# Editing a nanobody against protein-L-isoaspartate O-methyltransferase

The target is protein-L-isoaspartate O-methyltransferase from Alphaproteobacteria.

Target sequence: MSTFQKMKENMIQGQFLPGLVKDENLLNIFRKIDRETYLGNNFKHMAYSDIHIRVSNQRYFISPFSLAKILDKSEINSKDVVLLVGSGCGYESAIVSKMASTVMALEENINFFKQAETHLTNNQIDNVMNINGSFLRGCKKYSPYDIIIILGSLEKPSEDLLNQLSDNGKLLVCENYEDNLDESKLFMYTKIKKKILREYVCDLNMPKLTFNIKKQTTFNLES

Starting nanobody, numbered sequentially along the chain: QVQLVESGGGLVQPGGSLRLSCVDSRSSSNIVSKNWYRQAPGKERELVAALTEYGIPYYADSVKGRFTISRDNAKNTVYLQMRDLKPEDTAVYYCNLVTKSGYGGGPWGQGTQVTVSS

Co-folded model of the target and the binder:
């Protein structure tokens, strides 16, 4: 058993099972996907650690347990079209690709977007469409979505994202209203008869998903 | 604040051995990974070895089989045993602790110089 395979089993036994993520189909998907192949060499040793990895100044690779907990609560089925907001370098997309019919993977950062395309191709994942676009705007072109997952915390989901849910669709997001950077709670928004119902799911701490700055009001500078 | 003190560096000939030590001046119960990095002149800092969550060692390919990472929790000390040293191992070696709240950044000690030269 390789070093990474030992770490992966410790993730299951030491993080998922004690945290009440026990669905065998979900656990088997996590066993089959090599999380370390989605990380740079300086991060691979922490691939299976119960930590959010800071991969840039404003971006985190969320912990395996946080992803597993959200997915355990999501009720994704094999016919669903899923939008991932903040899809990063492609790991979460690969996991969800084994649960859903199609994954739309939305990423604002062009470098993470390009990394995700490479990672998913190299790992032979073929039902993910990578989209470089705004987190706030979602992707209306391929809407509606049965499930939307925000891979980070927000104060609240945008109206554009909620409007892109199908009938009976669900949006899962960790919300952080306080200036306590390490505390958030998982909420589920369900569209029923054109109304949005919001319910608390569980405590789950997630780093903030930061947005691109739209523009400077006084400048016309190219970046 | 965590204060990290590296020691054990020096000048050694190719094929030689050194044992580096890293002492954390205070105990912490939320450590996820204990790491050794190195930085050669004009190069970026790179991971060399780690004791990961659950005590599993990890090594960069360039040092696997030659370096061994270990710990003594009673002394709050992490060791890097380096054997069969090569000129390309010449660098300043830093230890670093990752905590559950720290997300993988500093603090860094001053480091300890390892020079492999004939």
């Amino acid at each position: 058993m390789s070093t990474f395979q030992k770490m992966k089993e410790n993730m299951i036994q030491g993080q998922f099972l004690p945290g009440l993520v026990k669905d065998e189909n979900l656990l088997n998907i996590f066993r089959k996907i090599d999380r370390e192949t989605y990380l740079g060499n300086n991060f691979k040793h922490m691939a299976y650690s119960d930590i959010h990895i800071r991969v840039s100044n404003q971006r985190y690779f969320i912990s395996p347990f946080s992803l597993a907990k959200i997915l355990d609560k999501s009720e994704i089925n094999s016919k669903d079209v899923v939008l991932l907001v903040g899809s990063g370098c492609g790991y979460e997309s690969a996991i969800v690709s084994k649960m859903a019919s199609t994954v739309m993977a939305l990423e604002e950062n062009i470098n993470f977007f390009k990394q995700a395309e490479t990672h998913l191709t190299n790992n032979q994942i073929d039902n993910v469409m990578n989209i470089n676009g705004s987190f706030l705007r979602g992707c209306k072109k391929y809407s509606p979505y049965d499930i939307i997952i925000i891979l980070g915390s927000l104060e609240k989901p945008s109206e554009d994202l909620l409007n892109q849910l199908s009938d009976n669709g669900k949006l899962l997001v960790c919300e952080n209203y306080e200036d306590n950077l390490d505390e958030s709670k998982l909420f589920m928004y369900t569209k029923i008869k054109k109304k949005i119902l919001r319910e608390y799911v569980c405590d789950l701490n997630m780093p903030k998903l930061t947005f691109n700055i739209k523009k400077q009001t006084t400048f016309n500078l190219e970046s | 604040q965590v204060q990290l003190v590296e020691s054990g560096g020096g000048l050694v000939q190719p094929g030689g051995s050194l044992r580096l030590s890293c002492v954390d001046s205070r105990s912490s119960s939320n450590i996820v990974s204990k790491n050794w990095y190195r930085q050669a002149p004009g190069k970026e800092r790179e991971l060399v070895a780690a004791l990961t969550e659950y005590g599993i060692p990890y090594y960069a390919d360039s040092v696997k089989g030659r370096f061994t990472i270990s710990r003594d929790n009673a002394k709050n000390t992490v060791y890097l045993q380096m054997r069969d040293l090569k000129p390309e191992d010449t660098a300043v070696y830093y230890c670093n602790l990752v905590t559950k709240s720290g997300y993988g950044g500093g603090p860094w000690g001053q480091g300890t110089q390892v020079t492999v030269s004939s």

All structures and outcomes here are computed rather than measured, with each effect judged by comparing predicted interfaces.

## CDR1 and the contacts around target H45 and I51

Round 1 makes the edit S28I in CDR1. Provided it is present, the binder's hold on the target is predicted to tighten, and S28I is carried forward. Neither serine nor isoleucine keeps a consistent contact with the target, so the contacts do not explain the gain.

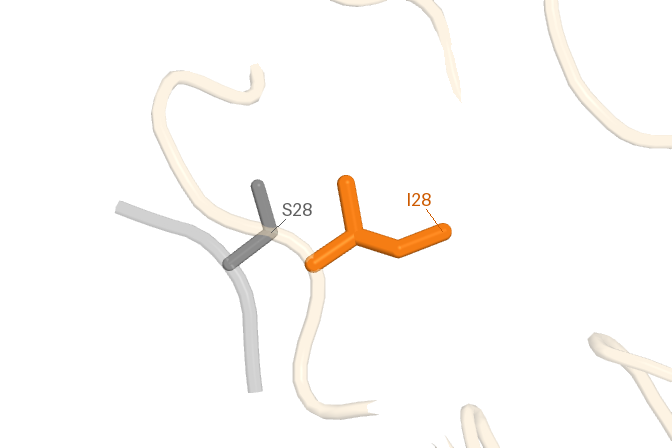
Binder edit S28I, with the old side chain gray and the new one orange; target residues, blue in close-ups, are too distant to appear here. Only one of the repeated predictions is pictured each time, with dashes for its possible hydrogen bonds; some don't hold up in repeat predictions, and the text doesn't count them.

Round 2 pairs T52E in CDR2 with K100R in CDR3. Modelled binding comes out about equal to that of the best design so far, and neither edit is kept. T52 only grazes target M7 and H45, while E52 rests against M7. Arginine preserves the positive charge and the salt bridge to target D50, but lacks lysine's packing against D50 and I51. Binder Y37 also stops packing against target N42.

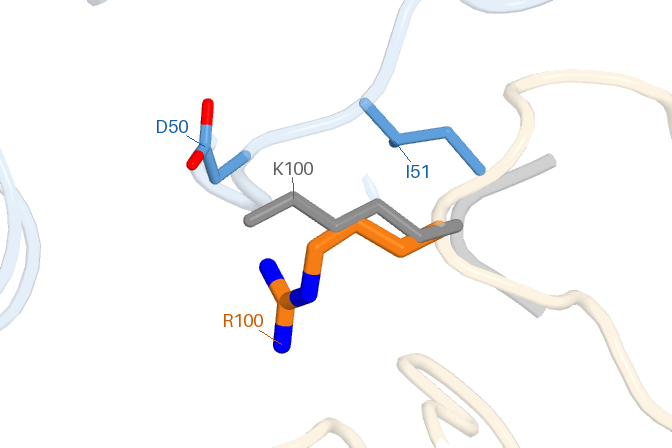
Binder edit K100R beside target D50 and I51.

Round 3 combines V32T in CDR1 with T52V. Predicted binding is on par with the best design so far, which stays unchanged. V32 lies against target I51, whereas the more polar threonine hardly reaches it. At position 52 the reverse swap turns glancing contacts with target M7 and H45 into proper packing. A loss and a gain may be cancelling.

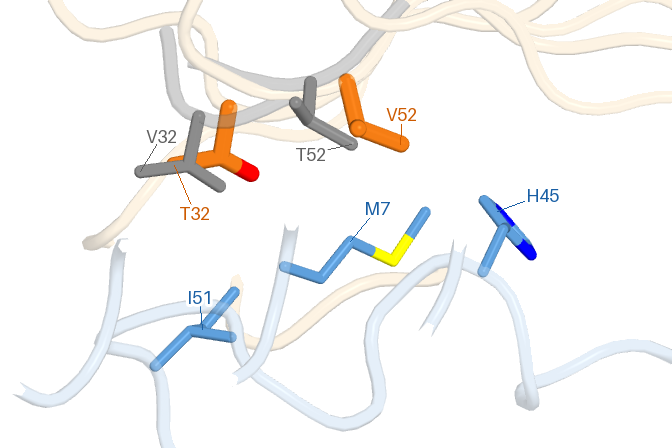
Binder edits T52V and V32T with target M7, H45 and I51.

## The tyrosines of CDR2 and CDR3

Round 4 introduces Y58D in CDR2 and V98A in CDR3. The calculations indicate that the pair strongly disfavors complex formation, and it is dropped. Beforehand, Y58 lies against target F4, M7 and H45, and V98 against target M46. Afterward, the binder cannot be placed reliably, so its new contacts are unknown. Both edits remove nonpolar surface, and one adds a charge beside hydrophobic residues, so either or both could be responsible.

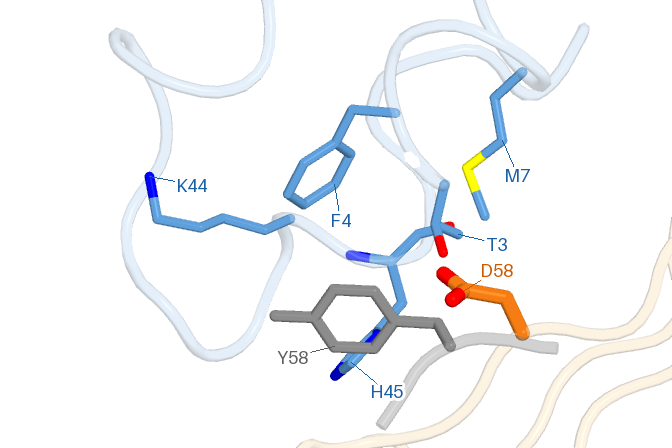
Binder edit Y58D with target T3, F4, M7, K44 and H45.

Round 5 tries Y54R in CDR2 with Y103Q in CDR3. The predicted outcome is a loss of affinity, so both are set aside. R54 meets target N10 as the tyrosine does. Y103 fits against target H52, R54 and Y60 and forms a backbone-to-backbone hydrogen bond with target R54, while Q103 merely brushes target R54 and Y60. Although binder T52 gains packing against target H45, the contacts suggest that losing the ring at 103 costs more.

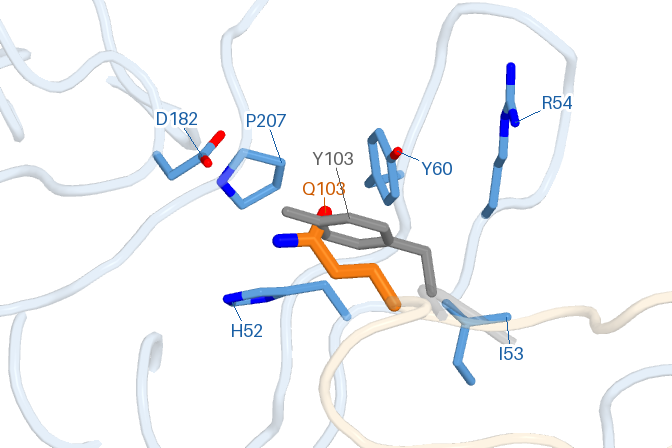
Binder edit Y103Q among target residues including H52, R54 and Y60.

## The surface facing target H45 to I51

Round 6 changes two CDR1 neighbors, V32P and S33T. With both present, the binder's hold is expected to loosen greatly, and they are not kept. Proline retains valine's contact with target I51. S33 skims target H45 and M46, whereas T33 presses against M46 and hydrogen-bonds to target S49. Binder V98 gains target I51, and binder Y103 loses target Y60. These contacts do not account for so large a drop. Proline may strain the loop backbone, but it is not tested alone.

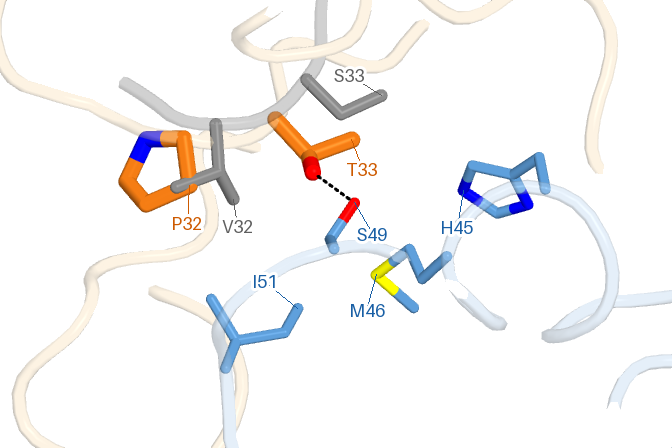
Binder edits S33T and V32P with target H45, M46, S49 and I51.

Round 7 makes the single CDR1 edit K34T. Computed binding comes out about level with the best design so far, so lysine stays. Neither residue has a lasting target contact, which may explain why removing the charge matters little.

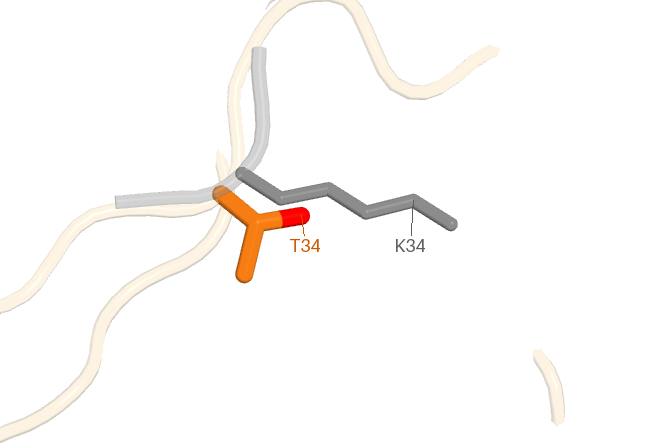
Binder edit K34T, with no target residue near enough to draw.

Round 8 applies T52V alone. Predicted binding is better than that of the best design so far, and T52V joins S28I. Valine replaces threonine's hydroxyl with a methyl group and settles against target H45, where threonine makes only faint contact with H45 and M7. Binder E53 also gains a hydrogen bond to the backbone of target D50. A small nonpolar group seems to suit the histidine ring. Since round 3 differs only by V32T, that edit probably masks the benefit there.

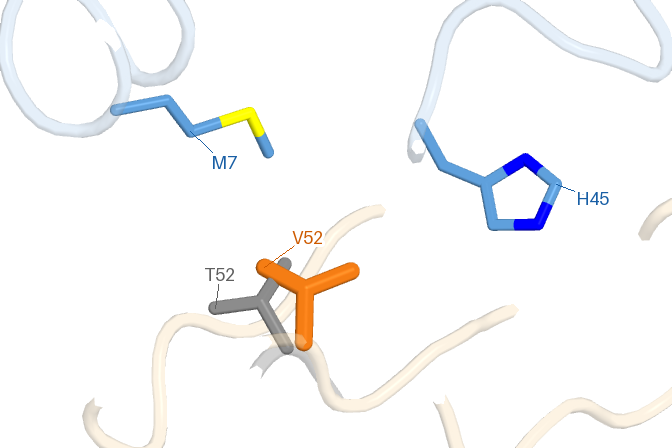
Binder edit T52V beside target M7 and H45.

## The target's N-terminal helix and the patch around R54

Round 9 pairs Y54F with Y103S. By calculation, these edits disfavor complex formation, and neither is retained. Phenylalanine keeps the contact with target N10. S103 lies against target R54 but lacks the tyrosine's backbone hydrogen bond to it and its packing with target H52 and Y60. Binder E53 loses its bond to target D50 and binder K100 loses target I51, though binder L47 gains target N42. Serine has the same backbone groups as tyrosine, so the ring plausibly helps hold them in position.

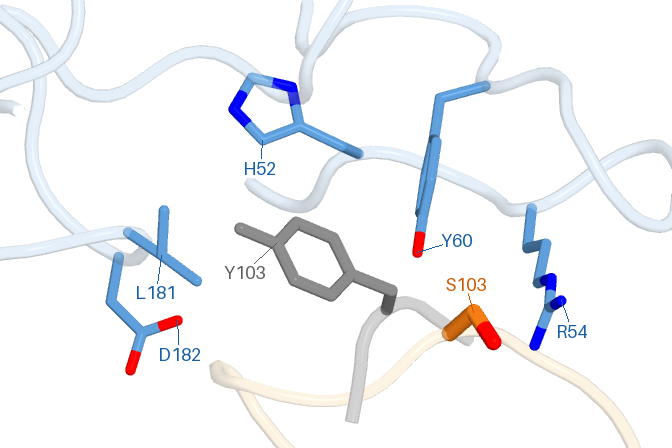
Binder edit Y103S with target residues including H52, R54 and Y60.

Round 10 brings I56T and Y58F into CDR2. The prediction is lower affinity, and the pair is discarded. I56 rests on target helix residues K6 and M7, while the smaller threonine only grazes T3 and M7. F58 keeps target F4 and H45 but loses the tyrosine's contact with M7. Binder E53 loses its packing and hydrogen bond with target S49, and binder Y54 its packing with target N10. CDR2 appears less well seated, though neither edit can be singled out.

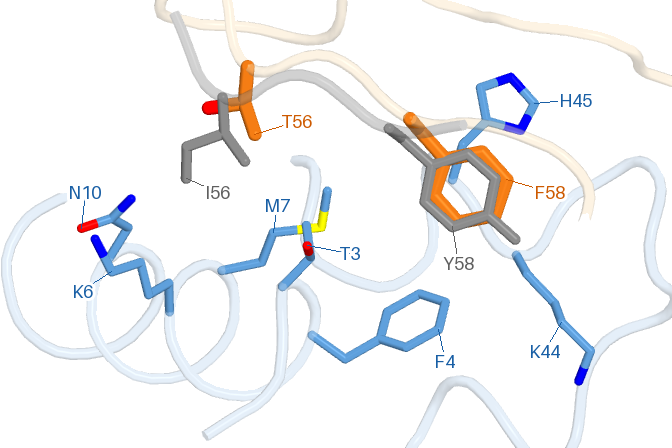
Binder edits Y58F and I56T with target residues including F4, K6, M7 and H45.

Round 11 tests I56L. With leucine present, the binder's modelled hold stays about the same, and isoleucine remains. Leucine preserves the packing against target K6 and M7 and adds T3. Either hydrophobic shape seems to fit, and the added contact brings no evident benefit.

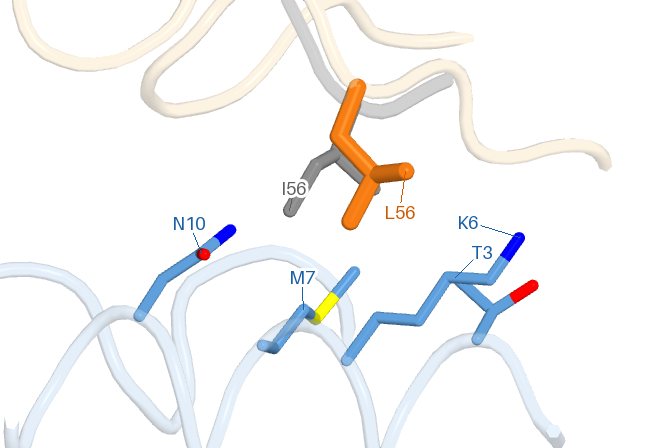
Binder edit I56L with target T3, K6, M7 and N10.

## CDR3 and the edges of the interface

Round 12 combines P57E in CDR2 with G105Q in CDR3. Predicted binding comes out stronger than for the best design so far, and both are carried forward. Position 57 only skims target T3 before and after. G105 has no stable contact, and Q105 just reaches target F43. Meanwhile, binder E53 loses its hydrogen bond to the target D50 backbone, and binder K100 its packing with target I51. The contacts leave this gain unexplained.

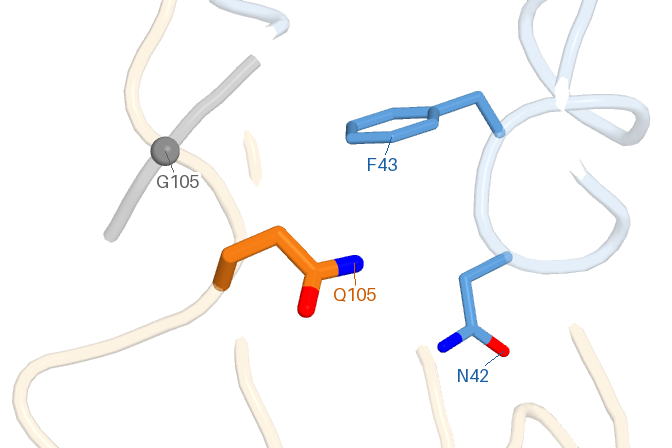
Binder edit G105Q near target N42 and F43, with the old binder laid onto the new pose.

Round 13 makes K34R in CDR1 and G102S in CDR3. Computed binding surpasses that of the best design so far, and both are kept. Position 34 still has no regular target partner, and S102 gives up glycine's faint contact with target H52. Elsewhere, binder K100 now lies against target D50 and I51, and binder Q105 against target R54. The benefit may come indirectly, through a better seated CDR3, but the share of each edit is unknown.

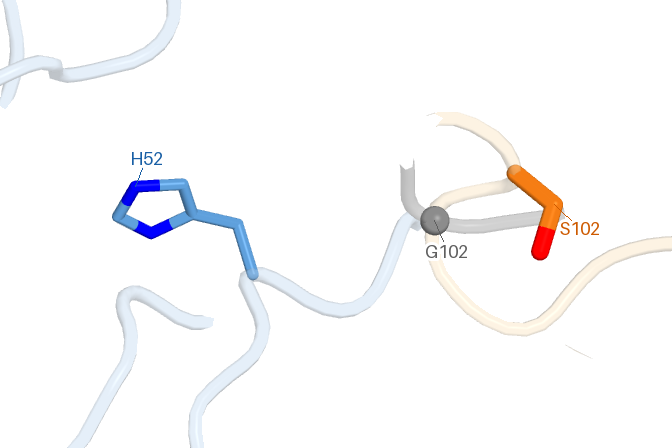
Binder edit G102S near target H52.

Round 14 tries K100T with Y103S. Affinity is predicted to fall, and neither edit is adopted. Short, uncharged threonine loses lysine's salt bridge and packing with target D50 and scarcely reaches I51. S103 still meets target Y60 but loses target H52 and the backbone hydrogen bond with target R54. Either set of losses could explain the result.

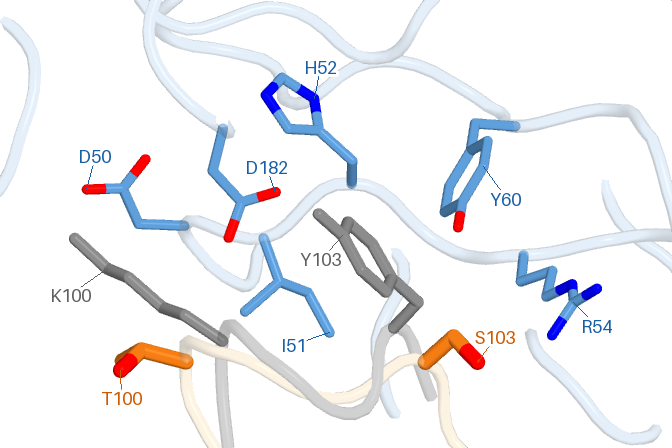
Binder edits Y103S and K100T with target residues including D50, I51, H52, R54 and Y60.

## The whole interface

The best design overall comes from round 13 and carries S28I, K34R, T52V, P57E, G102S and G105Q. Its interface is modelled with confidence, and its predicted binding is far better than that of the starting nanobody.

Final sequence: QVQLVESGGGLVQPGGSLRLSCVDSRSISNIVSRNWYRQAPGKERELVAALVEYGIEYYADSVKGRFTISRDNAKNTVYLQMRDLKPEDTAVYYCNLVTKSSYGQGPWGQGTQVTVSS

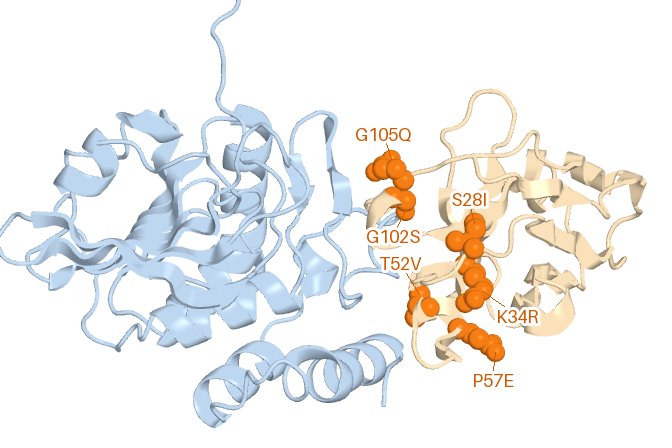
The final complex, with the target pale blue, the binder pale orange and side chains that differ from the start as orange spheres.

Along the target's N-terminal helix, the predictions favor binder Y58 against F4, M7 and nearby H45, with isoleucine or leucine at 56 against K6 and M7. Around target H45, they favor a small nonpolar valine at binder position 52, alongside packing from A50 and L47 and a hydrogen bond from N35. Binder V32 covers target I51, binder S33 and V98 meet target M46, and framework residues Y37, R45 and L47 hydrogen-bond with target N42.

In CDR3, the favored designs keep a long, positive side chain at 100 for target D50, and tyrosine at 103 for target H52, Y60 and the R54 backbone. Binder Q105 adds packing and a hydrogen bond at target R54.

The predictions disfavor designs with serine or glutamine at 103, threonine at 56 or 100, Y58D with V98A, or V32P with S33T, although each warning comes from paired edits. They also reward some changes with little or no target contact, such as S28I, so positions beside the interface are worth exploring.